# Editing a minibinder against 2-methylcitrate dehydratase

The target was 2-methylcitrate dehydratase from Eubacteriales.

Target sequence: MAAFLNSLYGHGAELDDGCRMAMGHVGVHVIPAVLALAEAEEKTQDEIMVAIAVGYETYIRISAAAQPGMIKRSFHSTGMAGGIACAASCAKLLGLDAEGIEDAMSLASTMSSGLLTYSESRQMIKPINPARAAETGVFAARLAQSGIKGPLNFLEGPNGWFHAVADSVNKQMISKEFGHLLIHDCYFKLYPSCRHTHCGIEAASNIHKKVNPDEINKVYLYLYPNAIKLAGQIKFPVEPDETKFSIHYSCAIALLYGEYGVDYMNPPLVNNAIRDMINKIELISDEEMEDREKGIRGTKIEVIMKDGKKVNDIVIVPKGDPENPLNDKDLWMKLKLCAKDIVSENIVEKLVIYISEFGGSKLLDSRTLYGSRTQ

Starting binder sequence: MSELTPEEFERFVQFLLELEESLRRNRASGGKAKPRETPYGIIAPLDREVNKVLRDFLRSQGFIALRR

The two are predicted to dock like this:
């Protein structure tokens, strides 16, 4: 199924969006599911945009209601709630009424899956969870379209989804005010790495603009304890997955080159300049760099130059978070970097324009969106 | 503690249904739609800023299409 494959590839890059309150990712399953079904059913661009919005609201509210309990039960939130959200999106796209949407969500809920066991091993199977969720959502919506009814009270019932996934839930999330769309509370990932590295990468990139990296003598990174635990244990990554959890590596790249992205992951770069910079980096624990309730996951960087001068910077909110959003230039650069060596820059520019003008009664142009397959 | 009543869940589903009308009204108003009172509550418009956010999410996921 195209929805499964596109979701699988999207999540594999670690660049997909997320929502802090939902503790999971949304676009990686909702968007592929909607686009695949819309292409098959010849749906308009407006219908696609509405269906995507439906999926984002559904996922965020349902997943957030079960957090953190769902994670504590070892469920992958993206997988477990994603199918229900994709079912709502796809049912709306098919033009089902309220009962049909409820049936699709109910049918998807009994097919929920996705465990966190991947987090304890090196098997690269995490992307299967959102891919299965996307496939499940399309399937459940088509079942509902055919007239199959789902169980009533599938969320709140004594054998319902909330009971199954968590000991304690905040059901208010479902009925939370509709005058604020929760899609606004999502973040974009600018860097293909653990979120705990992102403020450090940005701070290091800011230093790069201020100094000659060859004149750096010592670097101090002030990080909250959990950032050091999760991203401070690997100084010299040798595998692509290790780069995602090495703040030494990602900050060294940012200090030297003013950037960090997928080009530095597979394979990790290994040269004397990078090794020397990594050896100059010392991590310092600072509990004041984190305030989870305010969305603060900061890093302070202090650089000592060879002449003894100090240069510093601090970033407290990752770029791409709702409190520090990406601008158009940032999104364009993200797409360009992901497309590098795959398609020409001219093709990327056409894709950006197409998406920027997306909407109305036009049908989906799969050639522009997916690229030509005729060659 | 708080329970999800059938009426609250129905209101949520109706909110999802109303997003299409919000998009249509926003386009008819040239992007100037206001929050709309309904029997189900006040519902946010899919105004120009929401439409931009939706397009930005599509753009951020555009690399999915390129990896196919």
């Amino acid at each position: 199924m195209a929805a499964f494959l596109n979701s699988l590839y999207g999540h594999g890059a670690e660049l997909d969006d997320g929502c802090r309150m939902a503790m999971g990712h949304v676009g990686v399953h909702v968007i592929p599911a909607v686009l695949a079904l819309a292409e098959a059913e010849e749906k308009t661009q407006d219908e696609i945009m509405v269906a995507i919005a439906v999926g984002y609201e559904t996922y965020i509210r349902i997943s957030a209601a079960a957090q953190p309990g769902m994670i504590k039960r070892s469920f992958h939130s993206t997988g477990m709630a994603g199918g229900i959200a994709c079912a709502a999106s796809c049912a709306k796209l098919l033009g089902l009424d309220a009962e049909g949407i409820e049936d699709a969500m109910s049918l998807a809920s009994t097919m929920s899956s996705g465990l966190l066991t991947y987090s304890e091993s090196r098997q690269m199977i995490k992307p299967i969870n959102p891919a299965r969720a996307a496939e499940t959502g399309v399937f459940a919506a088509r079942l509902a379209q055919s007239g199959i009814k789902g169980p009533l009270n599938f969320l709140e019932g004594p054998n319902g989804w909330f009971h199954a996934v968590a000991d304690s839930v905040n059901k208010q999330m479902i009925s939370k005010e509709f005058g604020h769309l929760l899609i606004h509370d999502c973040y974009f990932k600018l860097y293909p790495s653990c979120r705990h590295t992102h403020c450090g990468i940005e701070a290091a990139s800011n230093i790069h603009k201020k100094v000659n990296p060859d004149e750096i003598n010592k670097v101090y990174l002030y990080l909250y304890p959990n950032a050091i635990k999760l991203a401070g244990q690997i100084k010299f990554p040798v595998e692509p997955d290790e780069t995602k959890f090495s703040i030494h590596y990602s900050c060294a790249i940012a200090l030297l080159y003013g950037e960090y992205g997928v080009d530095y992951m597979n394979p990790p770069l290994v040269n004397n300049a990078i090794r020397d910079m990594i050896n100059k980096i010392e991590l310092i624990s600072d509990e004041e760099m984190e305030d989870r309730e305010k969305g603060i996951r900061g890093t302070k960087i202090e650089v000592i130059m060879k002449d003894g001068k100090k240069v510093n910077d601090i970033v407290i909110v990752p770029k791409g978070d709702p409190e520090n959003p990406l601008n158009d230039k940032d999104l364009w650069m993200k797409l360009k970097l992901c497309a590098k060596d795959i398609v020409s820059e001219n093709i990327v520019e056409k894709l950006v324009i197409y998406i920027s003008e997306f909407g109305g009664s036009k049908l989906l142009d799969s050639r522009t969106l997916y690229g030509s397959r005729t060659q | 503690m708080s329970e999800l009543t059938p009426e609250e869940f129905e209101r949520f589903v109706q909110f999802l249904l109303e997003l299409e009308e919000s998009l249509r009204r926003n386009r008819a108003s040239g992007g100037k739609a206001k929050p709309r009172e309904t029997p189900y509550g006040i519902i946010a418009p899919l105004d120009r800023e929401v439409n931009k956010v939706l397009r930005d999410f599509l753009r951020s996921q555009g690399f999915i299409a390129l990896r196919r």

Every structure and outcome described here was predicted by computation, and none was tested experimentally.

## The faces of the two helices

The first variant, F15I+R27L+R55Q+F63L, was predicted to destabilize the complex greatly relative to the starting design, which served as the reference. Binder F15 had rested against target E57, F178 and L181, and binder R27 had formed a salt bridge with target D46. On helix 2, R55 had met target S356 and F358, and F63 target C338. The variant could not be placed reliably. Losing aromatic surface or the charge pair may have mattered, but no edit could be singled out.

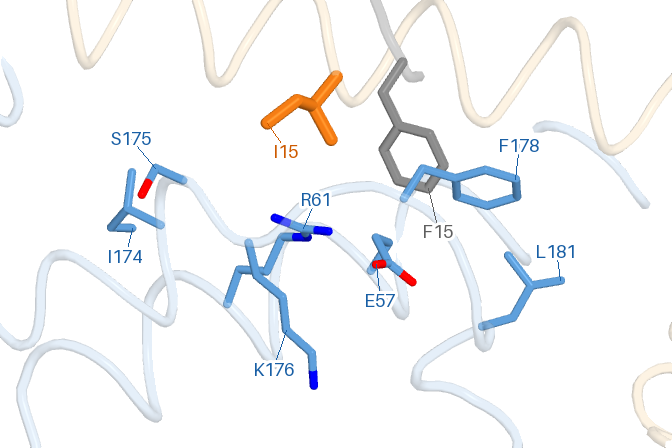
F15I near target E57, F178 and L181, with the old side chain in gray, the new one in orange and target residues in blue. Only one of the repeated predictions is pictured each time, with dashes for its possible hydrogen bonds; the text counts only contacts that most of the models share.

With V13N+L17F, predicted binding was sharply reduced. Binder V13 and L17 had shared a nonpolar patch at target A98 and I101, with L17 also reaching target K92. No dependable pose emerged. Plausibly, asparagine was too polar for this patch, or phenylalanine too bulky.

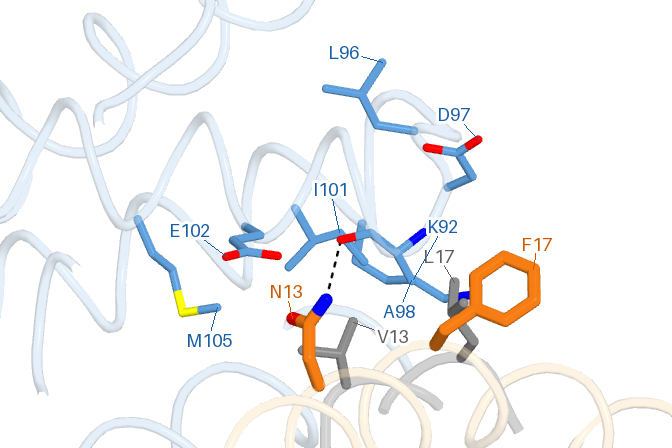
V13N+L17F beside target K92, A98 and I101.

E8D+A65S was predicted to destabilize the complex. Binder E8 had lain against target S175, while binder A65 had only grazed target Y370. These modest contacts did not explain why two conservative edits left the binder's position uncertain.

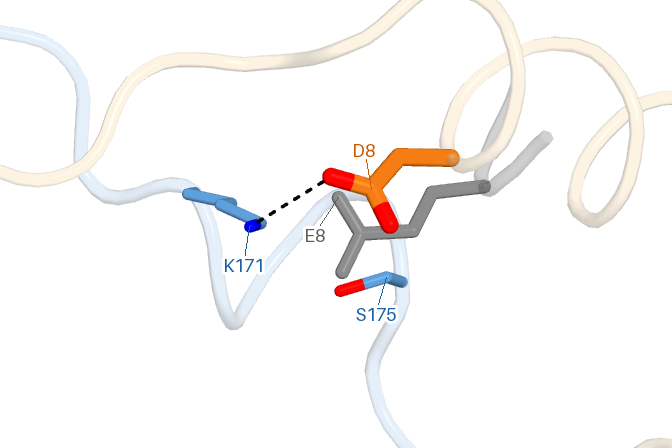
E8D near target K171 and S175.

L16N+E20W+R59I+A65I greatly reduced predicted binding. Binder L16 had touched target V54, and binder E20 had lain on target V50 while pairing with target K92. On helix 2, R59 had met target I355, and A65 had hardly engaged. A polar amide on a nonpolar surface and a lost salt bridge were both possible causes, though the new contacts could not be modelled reliably. The starting design remained the reference.

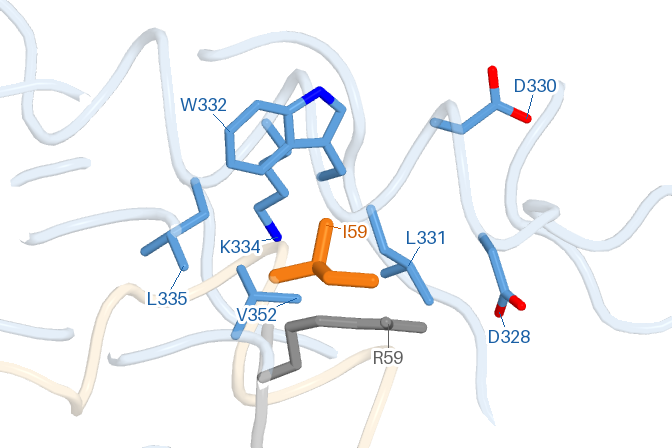
R59I near target D328, L331 and L335, with the variant overlaid on the earlier pose.

## Helix 2 and the middle of helix 1

F57A+L66F was predicted to stabilize the complex greatly and became the reference. Binder F57 had sat among target D17, Y56, I183 and F188, and alanine still reached F188. Binder F66 kept the leucine's contact with target V343 and added target A339 and L351. Relief of crowding at position 57 or broader nonpolar packing at 66 could have produced the gain, but the two were not separated.

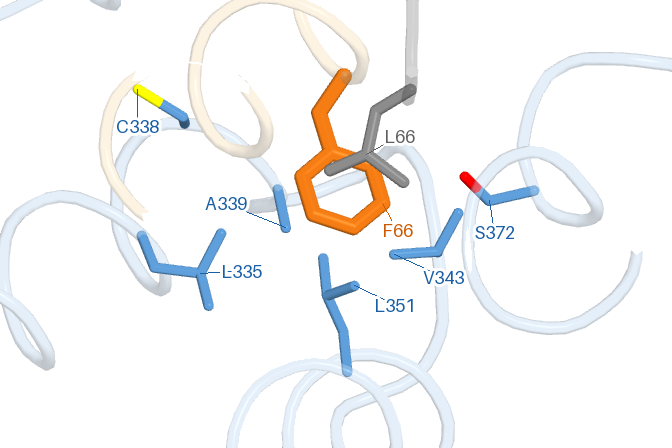
L66F among target A339, V343 and L351.

Predicted binding was essentially unchanged by I64S+R67L. Binder I64 had contacted target G10 and L15, whereas serine merely brushed target F4 and L8. Binder L67 spread from the arginine's partner, target I342, onto F4, A339, V343 and Y370, and its backbone hydrogen-bonded to target Y370 and R373. Gains and losses may have cancelled, and the variant was set aside.

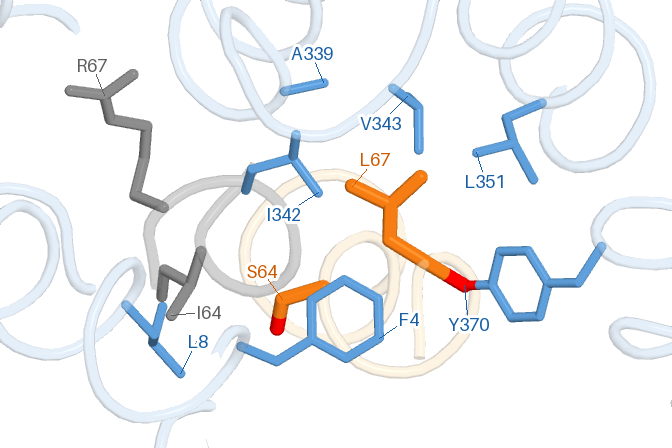
I64S+R67L near target F4, I342 and Y370, with the old binder overlaid on the new pose.

L19K+E20R was predicted to destabilize the complex severely and was discarded. Binder L19 had covered target A53 and V54, next to the salt bridge between binder E20 and target K92. No trustworthy pose was obtained, but the chemistry suggested two penalties: a charge on a nonpolar patch, and an arginine facing a like-charged lysine.

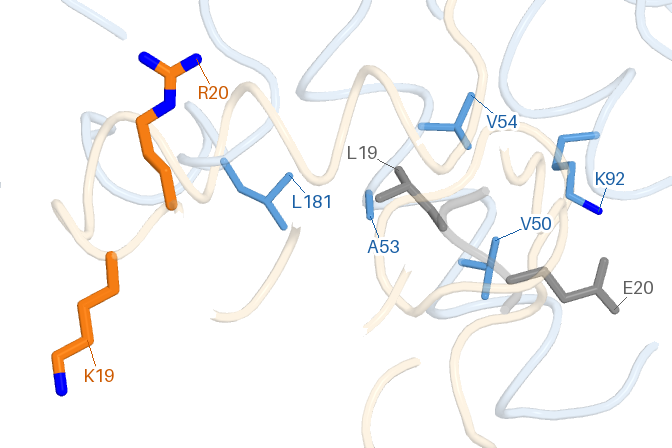
L19K+E20R near target A53, V54 and K92, with the variant overlaid on the earlier pose.

N51Q+R67L improved predicted binding, and both edits were carried forward. Binder Q51 touched target M49, as the asparagine had, while binder position 67 exchanged target I342 for V343, a suitable neighbor for leucine. Elsewhere, binder Q61 gained a hydrogen bond to the backbone of target L15. Since R67L had also appeared in a neutral variant, its own contribution remained unclear.

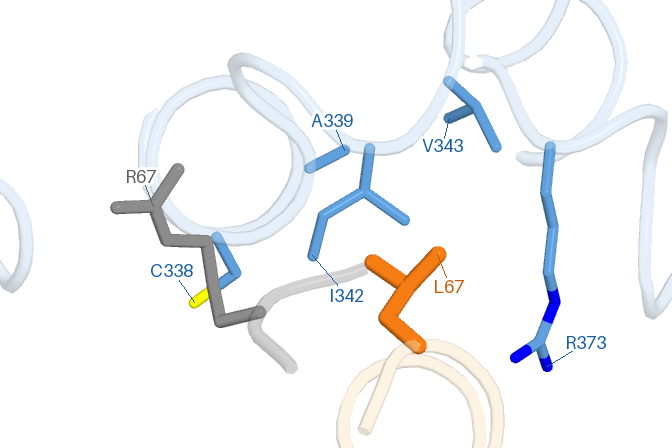
R67L near target I342 and V343, with the old binder overlaid on the new pose.

## The N-terminal region and the middle of helix 2

Predicted binding was reduced by F9N+L23F+V53F+Q61M, so the reference stood. Binder F9 had nestled against target E102, M105, F154 and L155; asparagine offered only a hydrogen bond to E102. Binder F23 stayed on target D46 and V50, and binder F53 kept target I183 while trading H184 for Y56, C186 and F188. Binder M61 gave up the glutamine's hydrogen bonds to the backbone of target L15 and D17. Those bonds, or the packing lost at position 9, may have accounted for the decline.

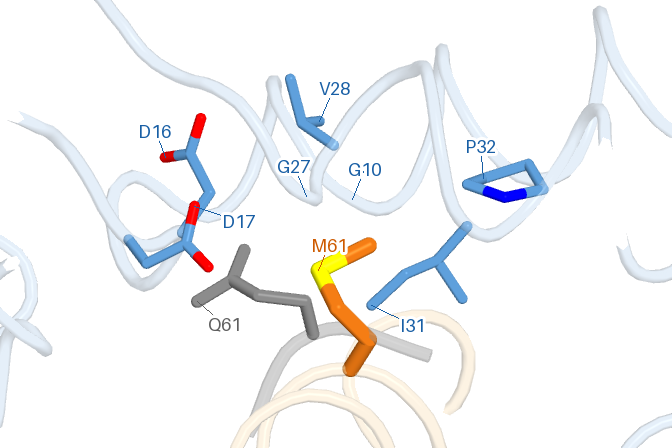
Q61M among target D16, D17, G27 and I31.

L4Q+L54Q left predicted binding about the same and was not retained. Binder position 4 left target K171 and I174 and only skimmed N153. Binder L54 had occupied a nonpolar site formed by target M49, I52, A53 and I183. Glutamine held only M49, but hydrogen-bonded to its backbone, perhaps offsetting the lost packing.

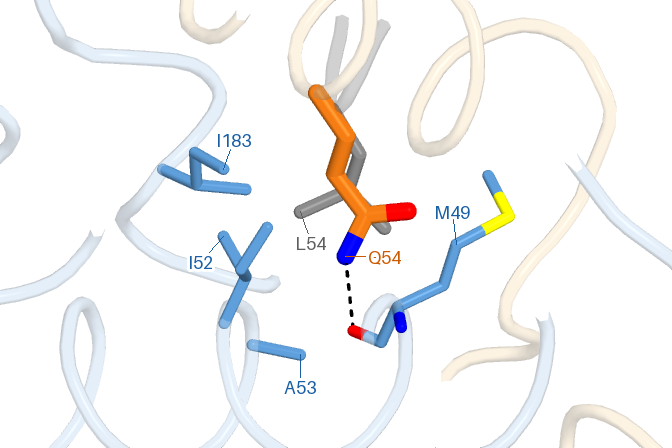
L54Q beside target M49, I52, A53 and I183.

L54M+D56L was predicted to destabilize the complex greatly and was dropped. Binder M54 retained target M49, I52 and A53 but lost I183, as the tolerated glutamine also had. Binder L56 kept target L331, added F188 and removed a negative charge near target D328. These seemingly mild or favorable changes did not explain the large loss.

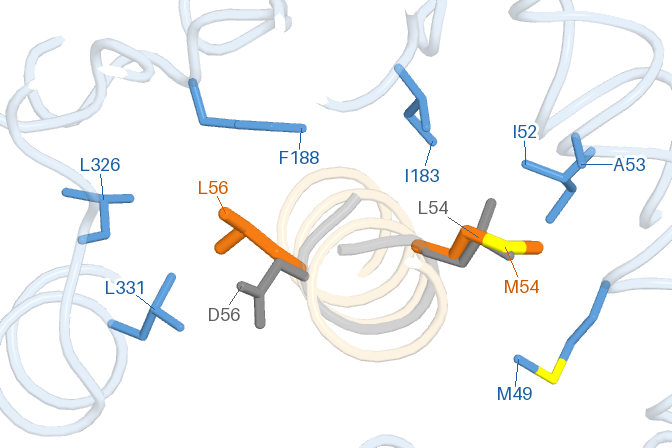
L54M+D56L near target M49, I183, F188 and L331.

With F9R+L46I+V53I+F63W, predicted binding was improved, and this variant became the reference. Binder R9 formed salt bridges with target E102 and E156 and a hydrogen bond with N153. Unlike asparagine, it also preserved packing against target F154 and L155, as suits a long side chain with a charged tip. Binder I53 added target F188 to I183 and H184. Binder I46 remained peripheral, and W63 lost target L351 and I355 without finding a stable partner. The new charge pairs were a plausible source of the gain, although no variant isolated them.

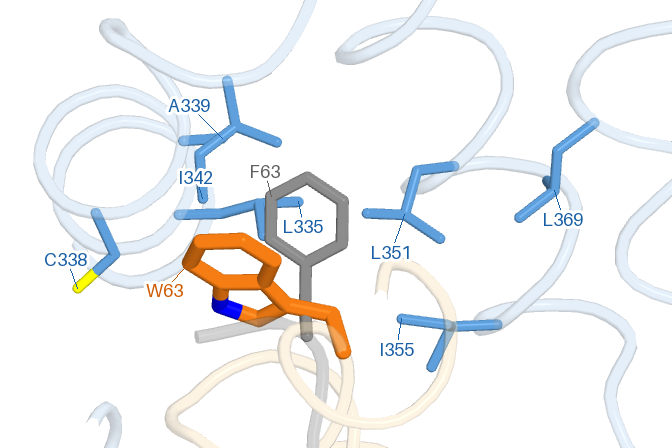
F63W near target L335, L351 and I355.

## The connecting loop and helix 2

A44N+L54F was predicted to destabilize the complex and was not kept. Binder A44 had shared a backbone hydrogen bond with target F178 and touched G179 and L181; asparagine bonded to the backbone of G179 instead. Binder I42 also lost its backbone pairing with target G179. Binder F54 kept target M49 and I52 but exchanged A53 and I183 for F358. Either disturbed loop pairing or the ring's bulk could have been responsible.

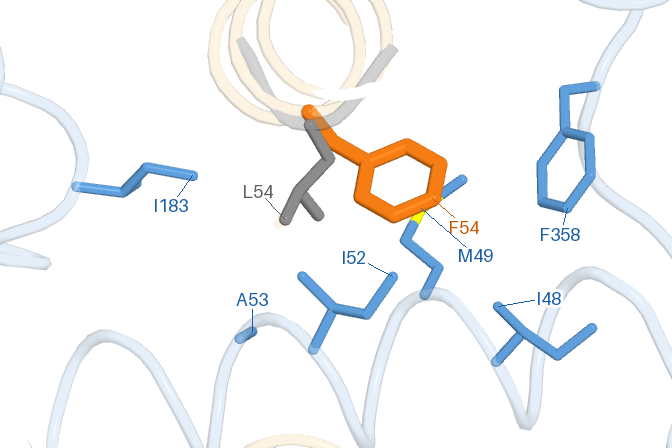
L54F among target M49, I52 and F358.

W63F+F66L, which restored two starting residues, left predicted binding essentially unchanged. Neither position had a persistent target contact in the reference. Binder F63 now met target L335, L351, V352 and I355, and binder L66 met target L351. The extra packing brought no evident benefit, suggesting that this end of the helix tolerated different nonpolar residues. The reference was retained.

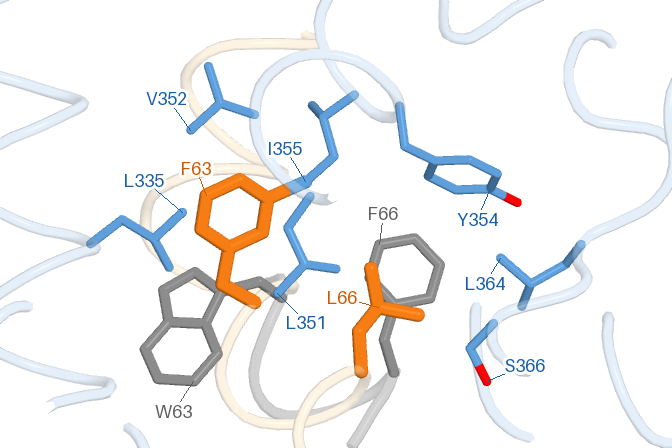
W63F+F66L near target L335, L351, V352 and I355.

## The whole interface

The best design carried F9R+L46I+N51Q+V53I+F57A+F63W+L66F+R67L. Its predicted binding was greatly improved over the start, and its interface was modelled with confidence.

Best binder sequence: MSELTPEERERFVQFLLELEESLRRNRASGGKAKPRETPYGIIAPIDREVQKILRDALRSQGWIAFLR

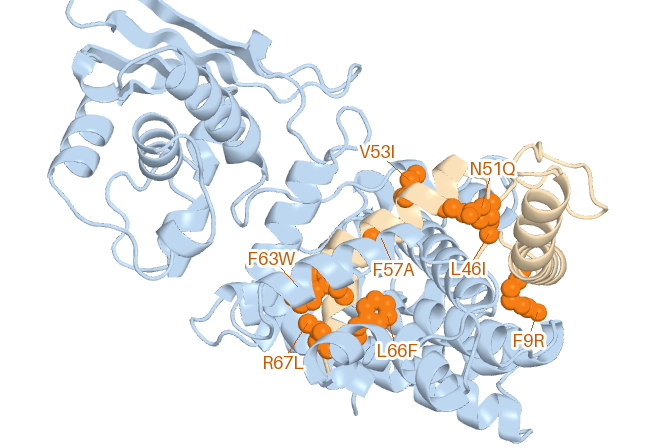
The whole complex, with the target in pale blue, the binder in pale orange and side chains that differ from the start as orange spheres.

The predictions favored a nonpolar face on binder helix 1: F12 and F15 against target F178, V13 and L17 against target A98 and I101, and L16 and L19 against target V54. Complementary charges bordered it, with binder R9 facing target E102 and E156, binder E20 facing target K92, and binder R27 facing target D46. In the loop, binder I42 and A44 paired with the backbone of target G179 and F178.

On helix 2, the favored combination had an aliphatic residue at binder position 53 against target I183, leucine at 54, a small side chain at 57 beside target F188, and glutamine at 61 to bond with the target backbone. Positions 63 to 67 shifted partners readily, and added contacts there did not reliably help.

Because edits were always grouped, the cautions were inferences. The predictions argued against placing polar residues on the nonpolar face of helix 1, removing or reversing its charge pairs, disturbing the loop's backbone pairing, and combining methionine at binder position 54 with leucine at 56.